Side-chain replacements in a nanobody designed against an HPt domain-containing protein

The target was an HPt domain-containing protein from Gammaproteobacteria.

Target sequence: MRTFDLTAALGDRANQPEISRLLVAQLMTSNNEDTRKLRRAQEREQTQELNELAHRLAGMASLIHAHAVERACHQLEIACGESSVRKLADAVDDLVTALGELQCELHDWMTMTAPQGTAKS

Starting nanobody, numbered sequentially along the chain: QVQLVESGGGLVQPGRSLRLSCAASGYTFPSKERAWYRQAPGKQRELVASIYFFDNTDYADSVKGRFTISRDNGKNTVYLQMNSLKPEDTAVYYCNVWRNRYWGQGTQVTVSS

Predicted starting complex, target first:
């Protein structure tokens, strides 16, 4: 069972491979960029940026029912409101881990649904 | 138990290249960050390069364009190709599988005339 649900985001259009593959490609690109942004914000001690990233990522995760990412986002928002550098770092680590697991599943989905095409040189 | 072994360090002249390797044993972490850090004498350890799943990479400004991080998941190994080395790159280089959790013992890189 996958940790995301394209039908939740696309409804009946999830049955259209071109649309589903476009969404997954956009998610993979965006999630890669957000992983880099999270680590940069953590390194620069930019707690407000971490909170804003967590909020936006929670919205994406909710749309596709990526519950592990959504939970990690909420925990990061909570940690941003606290004074503990250690708790904040742990929350960022957990979110990056959850994003990495989602990226693996999105990649596997793209591989499994790839068109059987002619090889290109 | 995860173990990390760095190799490939040495003494080189400015402008030369080195390739560092970090072999991991015990467990494969395809979705985990792998990274290179360095620490010069008397300085704090600093992030040099990170690689996430599917070649998602990031670099410190001081090495961007000169260093390239890569990995071979089949060999459970991460690499750092260091081109156009400068004296300020002199440091002990450490690999990391998960930020602040798994570290190697380090390999010395010395760039000197």
């Amino acid at each position: 069972m996958r940790t995301f649900d394209l039908t939740a985001a696309l409804g009946d259009r999830a049955n259209q491979p071109e649309i589903s593959r476009l969404l997954v490609a956009q998610l993979m690109t965006s999630n890669n960029e957000d992983t880099r942004k999270l680590r940069r914000a953590q390194e620069r001690e930019q707690t407000q940026e971490l909170n804003e990233l967590a909020h936006r990522l929670a919205g994406m995760a909710s749309l596709i029912h990526a519950h592990a990412v959504e939970r990690a986002c909420h925990q990061l928002e909570i940690a941003c409101g606290e004074s503990s550098v250690r708790k904040l770092a742990d929350a960022v680590d957990d979110l990056v881990t959850a994003l990495g697991e989602l990226q693996c599943e999105l990649h596997d989905w793209m591989t499994m649904t790839a068109p059987q095409g002619t090889a290109k040189s | 138990q995860v173990q990390l072994v760095e190799s490939g360090g040495g003494l080189v002249q400015p402008g030369r290249s080195l390739r560092l390797s970090c072999a991991a044993s015990g467990y494969t972490f395809p979705s985990k960050e792998r990274a290179w850090y360095r620490q010069a004498p008397g300085k704090q350890r600093e992030l040099v390069a990170s690689i996430y799943f599917f070649d998602n990479t990031d670099y410190a400004d001081s090495v961007k364009g000169r260093f390239t991080i890569s990995r071979d998941n089949g060999k459970n190994t991460v690499y750092l190709q260091m081109n156009s080395l400068k004296p300020e790159d002199t440091a002990v280089y450490y690999c990391n599988v998960w930020r602040n959790r798994y570290w190697g013992q380090g390999t010395q890189v010395t760039v000197s005339s």

All structures and outcomes described here were computed, and none was measured.

1. The first candidate changed nanobody Trp98, a CDR3 residue with no stable target contact, to Arg. It ranked higher than the starting design and became the template, the design on which further replacements were made. The arginine formed no lasting contact either, leaving the gain unexplained.

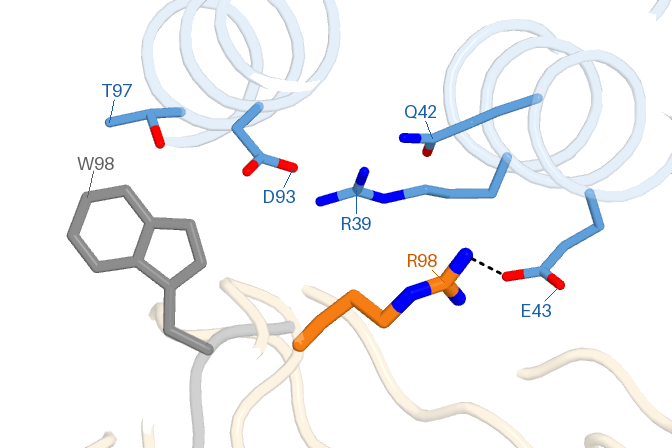
Trp98 to Arg near target Arg39, Asp93 and Thr97, with the old side chain gray, the new one orange and target residues blue. These views use one predicted model apiece and draw its polar contacts as dashes; the text follows the consensus of the predictions, so the two can differ.

2. In CDR2, Phe53, which lay against target Thr35, Gly100 and Gln103, was changed to Pro. This gave a better predicted binder and a new template. Proline touched only Gly100, but nanobody Tyr52 now reached target Val96, and the backbone of nanobody Tyr59 hydrogen-bonded to target Arg40. The compact, rigid residue may have helped the loop settle against the helices.

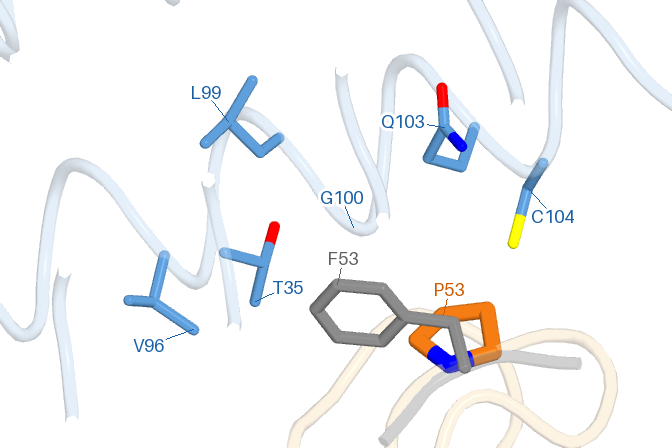
Phe53 to Pro, with target Thr35, Gly100 and Gln103.

3. Asn56 to Leu replaced a CDR2 residue that touched target Asn32 and Arg36, hydrogen-bonding to the former's backbone and to the latter. The candidate ranked far lower and could not be placed reliably on the target. Leucine cannot make those side-chain bonds, which may have mattered with this template's neighbouring residues.

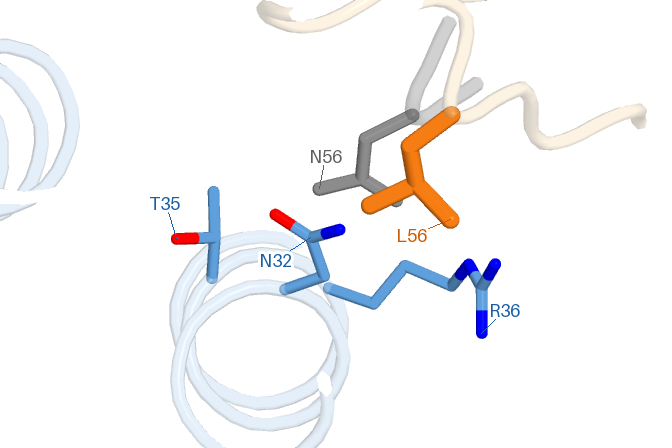
Asn56 to Leu, with target Asn32, Thr35 and Arg36.

4. Tyr52, resting in CDR2 against target Thr35, Arg39 and Val96, was changed to Ile. The result was a poorer predicted binder. Isoleucine retained only Thr35, and nanobody Asp58 and Tyr59 lost their bonds to target Arg40, although salt bridges formed elsewhere. A short, branched side chain probably could not span the surface covered by the ring.

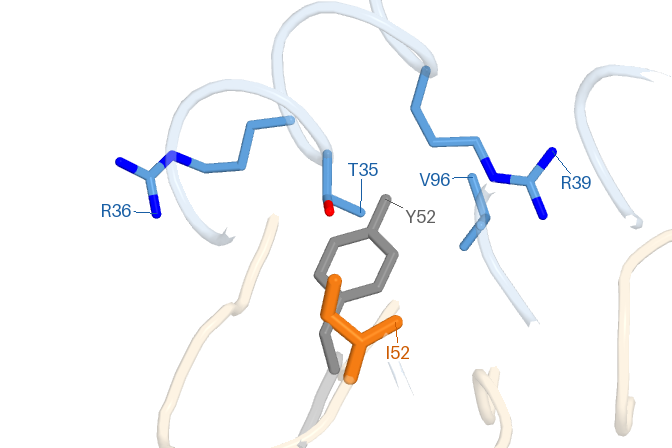
Tyr52 to Ile, with target Thr35, Arg39 and Val96.

5. Tyr52 to Asn put a small amide in place of the ring that met target Thr35, Arg39 and Val96. It ranked far lower, with no dependable binding arrangement. Asparagine presumably lacked both the reach and the nonpolar surface suited to this patch.

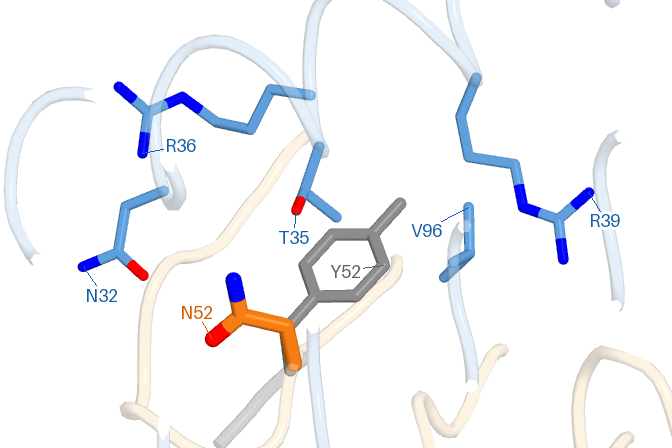
Tyr52 to Asn, laid onto the template's pose, with target Thr35, Arg39 and Val96.

6. This candidate combined Phe54 to Tyr and Asn56 to Met in CDR2 with Arg98 to Asn and Asn100 to Arg in CDR3. On the target, Phe54 had touched Gln103, Cys104 and His107, and Asn56 had bonded to Asn32 and Arg36. Arg98 by now had a salt bridge to Asp94 and a hydrogen bond to Thr97, while Asn100 hydrogen-bonded to Asp93. The combination ranked lower. Tyr54 added a hydrogen bond to His107, Asn98 bonded to Arg39 and Thr97, and Arg100 paired with Asp94. Met56 touched Asn32, Thr35 and Arg36 without hydrogen bonds. No single replacement could be blamed.

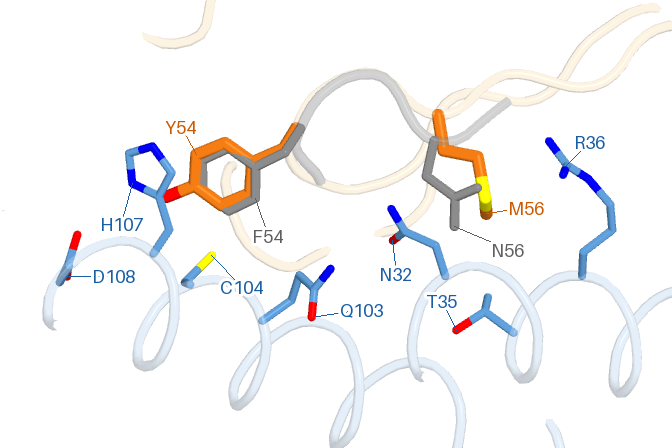
Phe54 to Tyr and Asn56 to Met, with target Asn32, Arg36, Gln103 and His107.

7. Phe54 to Ser, Asp58 to Glu, Tyr59 to Trp and Arg99 to Trp were made together. Phe54 had covered target Gln103, Cys104 and His107. Asp58 had touched target Arg36 and formed a salt bridge with Arg40, which the Tyr59 backbone also bound. Arg99, in CDR3, had hydrogen-bonded to target Gln42 and lain against the like-charged Arg39. The candidate was a far poorer predicted binder, with an uncertain placement. Lost nonpolar contact or disturbed charge pairing could have contributed.

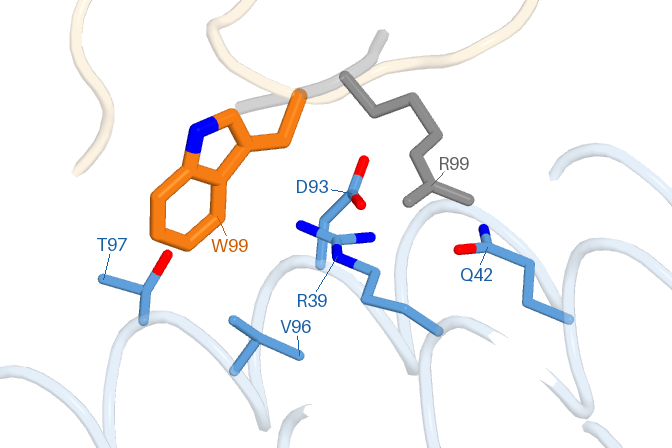
Arg99 to Trp, with target Arg39, Gln42 and Asp93.

8. Asp58 to Pro altered the CDR2 residue that touched target Arg36 and paired with Arg40. The design ranked far lower, and no trustworthy complex emerged. Proline removed a negative charge beside these arginines and may also have distorted the backbone.

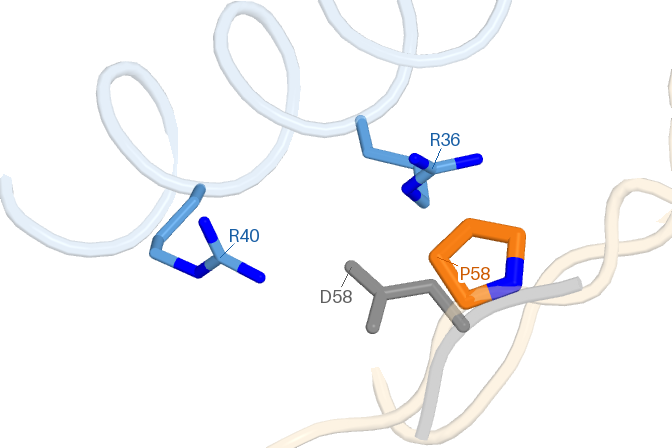
Asp58 to Pro, with target Arg36 and Arg40.

9. Asn56, hydrogen-bonded to target Asn32 and Arg36, was changed to Tyr. This candidate ranked lower. The ring touched both residues but bonded to neither, and nanobody Tyr52 lost contact with target Val96. Its bulk may have unsettled the neighbouring ring.

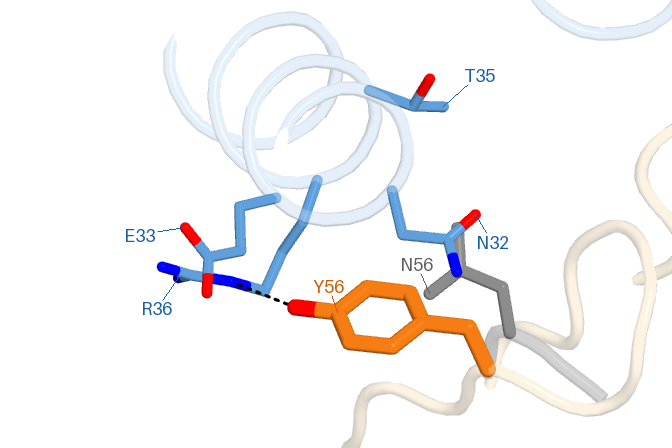
Asn56 to Tyr, with target Asn32 and Arg36.

10. Ser31 to Thr in CDR1 accompanied Asp58 to Glu, Tyr59 to Phe and Asn100 to Thr. Ser31 had grazed target Thr97, Gly100 and Glu101; Asp58 and the Tyr59 backbone had held target Arg40, and Asn100 had bonded to target Asp93. A far poorer predicted binder resulted, without a credible docked structure. It shared Glu58 with candidate 7, which made the longer acid a suspect without isolating it.

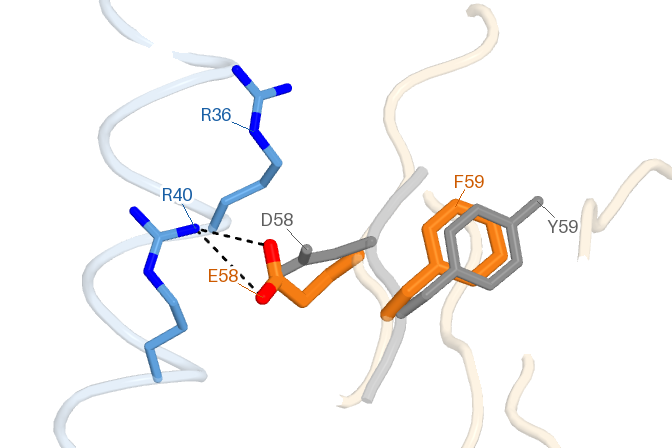
Asp58 to Glu and Tyr59 to Phe, with target Arg36 and Arg40.

11. Phe54 to Ser was next made alone, removing the ring from target Gln103, Cys104 and His107. The candidate ranked far lower and its position on the target was unresolved. Serine was probably too small and polar to cover this patch, and could by itself have accounted for candidate 7.

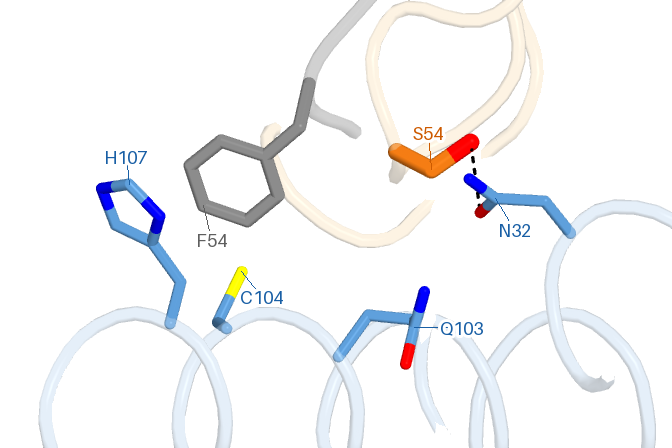
Phe54 to Ser, with target Gln103, Cys104 and His107.

12. Tyr52 to Arg introduced a positive charge where the ring had met target Thr35, Arg39 and Val96. This was a far poorer predicted binder, for which no reliable pose was found. Repulsion from target Arg36 and Arg39 may have compounded the loss of the ring.

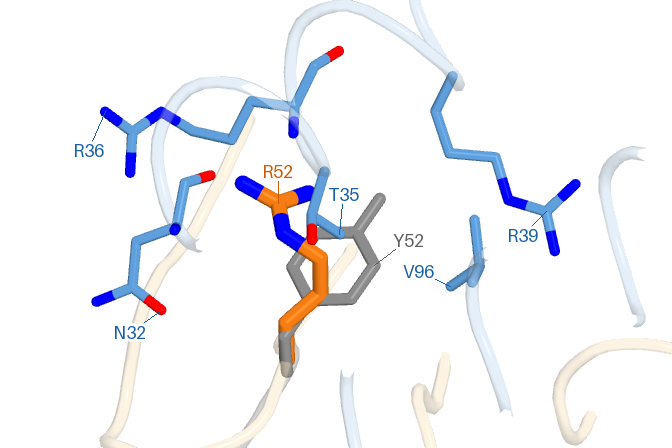
Tyr52 to Arg, laid onto the template's pose, with target Arg36, Arg39 and Val96.

13. In CDR1, Glu33, the salt-bridge partner of target Arg39, was changed to Met. The candidate ranked far lower and had no well-defined placement. Methionine is similar in length but uncharged, which suggested that the charge pair was important.

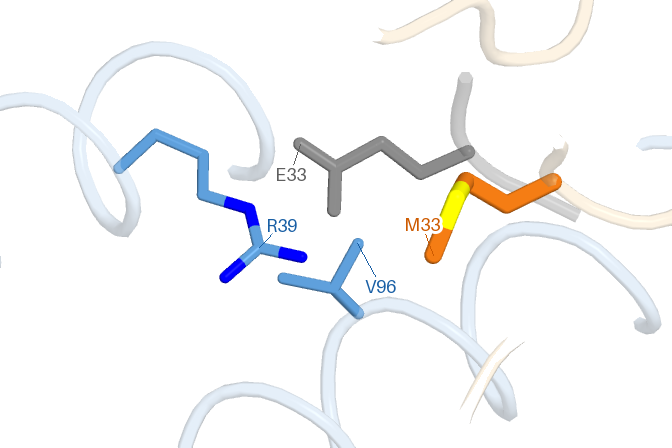
Glu33 to Met, with target Arg39 and Val96.

14. Phe54 to Leu placed a smaller nonpolar residue at the site touching target Gln103, Cys104 and His107. It proved a better predicted binder and became the template. Leucine kept Gln103 and His107, and the salt bridge to target Asp94 passed from nanobody Arg98 to Arg99. Nanobody Tyr59 lost its bond to target Arg40, and Asn56 lay less closely against target Arg36. The contacts did not clearly explain the gain, but the site apparently needed nonpolar bulk without requiring a ring.

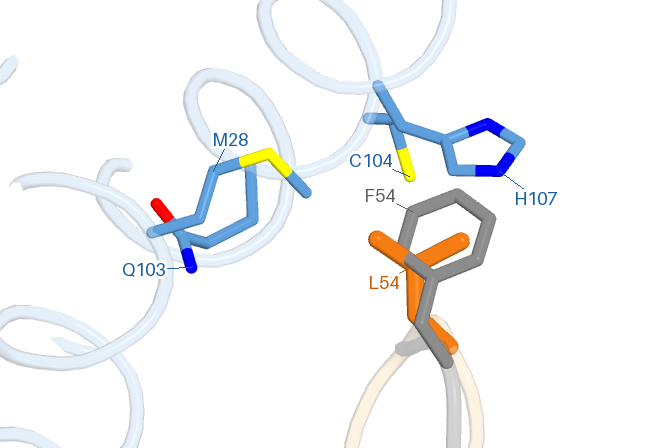
Phe54 to Leu, with target Gln103, Cys104 and His107.

15. On this template, Tyr52, still against target Thr35, Arg39 and Val96, was changed to Val. It ranked lower. Like isoleucine, valine reached only Thr35. The nanobody shifted, with its Ser31 and Lys32 engaging target Glu101 and its Arg99 losing target Asp94. Inadequate reach was again the likely cause.

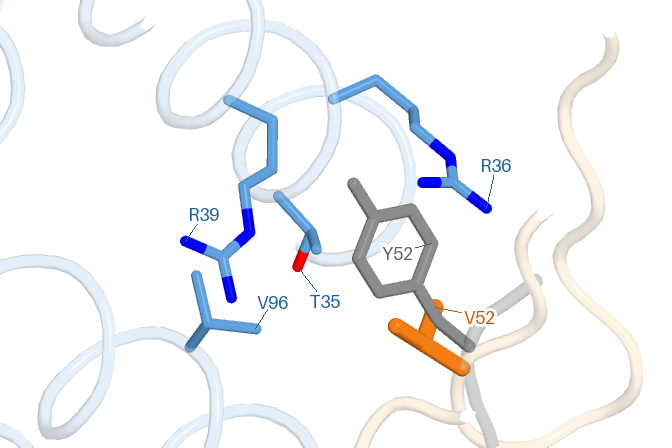
Tyr52 to Val, with target Thr35, Arg39 and Val96.

16. Ser31 to Asn and Arg34 to Met in CDR1 were combined with Tyr52 to Phe and Asn56 to Leu. Ser31 had touched target Thr97, and Arg34 had no consistent partner. Tyr52 had covered target Thr35, Arg39 and Val96, while Asn56 had bonded to target Asn32 and Arg36. The candidate ranked higher, and all four replacements entered the template. Phe52 preserved the ring's contacts, Leu56 lay against Asn32, Thr35 and Arg36, and Met34 made no stable contact. Nanobody Asn31 and Leu54 reached target Cys104, and the Thr57 backbone hydrogen-bonded to Arg36. Credit could not be divided, but the contrast with candidate 3 suggested that tolerance of Leu56 depended on its surroundings.

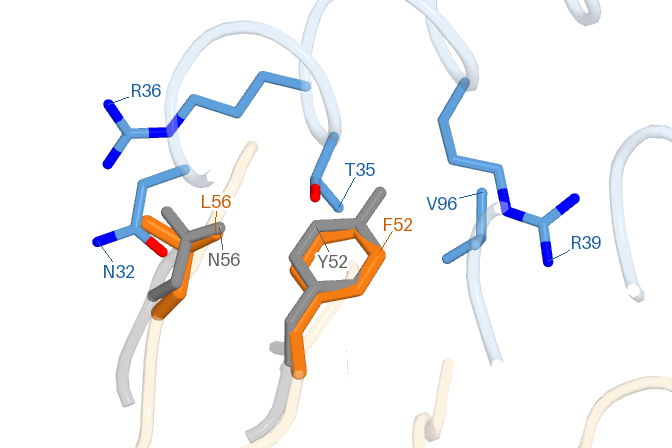
Tyr52 to Phe and Asn56 to Leu, with target Asn32, Thr35, Arg36, Arg39 and Val96.

17. Asn31 to Met, Thr57 to Val, Asp58 to Glu and Arg98 to Ala were introduced together. On the target, Asn31 had touched Cys104, the Thr57 backbone had bound Arg36, Asp58 had paired with Arg40, and Arg98 had lain against Arg39 and Asp93. The candidate was a far poorer predicted binder. The pose shifted, and Glu58 paired with Arg36 instead of Arg40. Met31 added contact with Glu101, but Val57 lost its bond, Ala98 only brushed Asp93, and nanobody Phe52 and Leu54 lost Arg39 and Cys104, respectively. Displacement of CDR2 was a plausible cause, though no replacement was isolated.

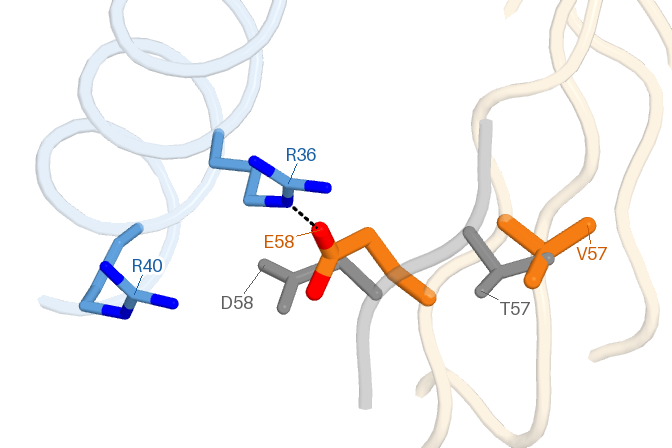
Asp58 to Glu and Thr57 to Val, with target Arg36 and Arg40.

Candidate 16 was the best design overall, a far better predicted binder than the start, with a confidently modelled interface. It carried Asn31, Met34, Phe52, Pro53, Leu54, Leu56 and Arg98.

Final sequence: QVQLVESGGGLVQPGRSLRLSCAASGYTFPNKEMAWYRQAPGKQRELVASIFPLDLTDYADSVKGRFTISRDNGKNTVYLQMNSLKPEDTAVYYCNVRRNRYWGQGTQVTVSS

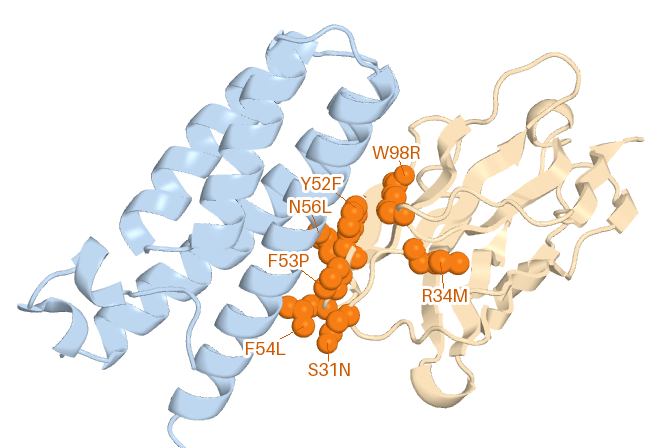
The final complex, with the target pale blue, the nanobody pale orange and side chains differing from the start as orange spheres.

Against this helical surface, the predictions favored nonpolar CDR2 side chains flanked by complementary charges. The preferred nanobody had an aromatic ring at 52 across target Thr35, Arg39 and Val96, proline at 53 against Gly100, and leucine at 54 over Gln103, Cys104 and His107. Its Glu33 and Asp58 paired with target Arg39 and Arg40, while its Arg99 met target Asp90, Asp93 and Asp94. Arginine was preferred to tryptophan at 98. Position 56, facing target Asn32 and Arg36, accommodated asparagine, whereas leucine was favored only alongside other replacements.

The predictions argued against smaller or positively charged residues at 52, serine at 54, tyrosine at 56, and removal of the acids at 33 and 58. Glutamate at 58 also warranted caution: every candidate carrying it ranked far lower, although it was never tried alone.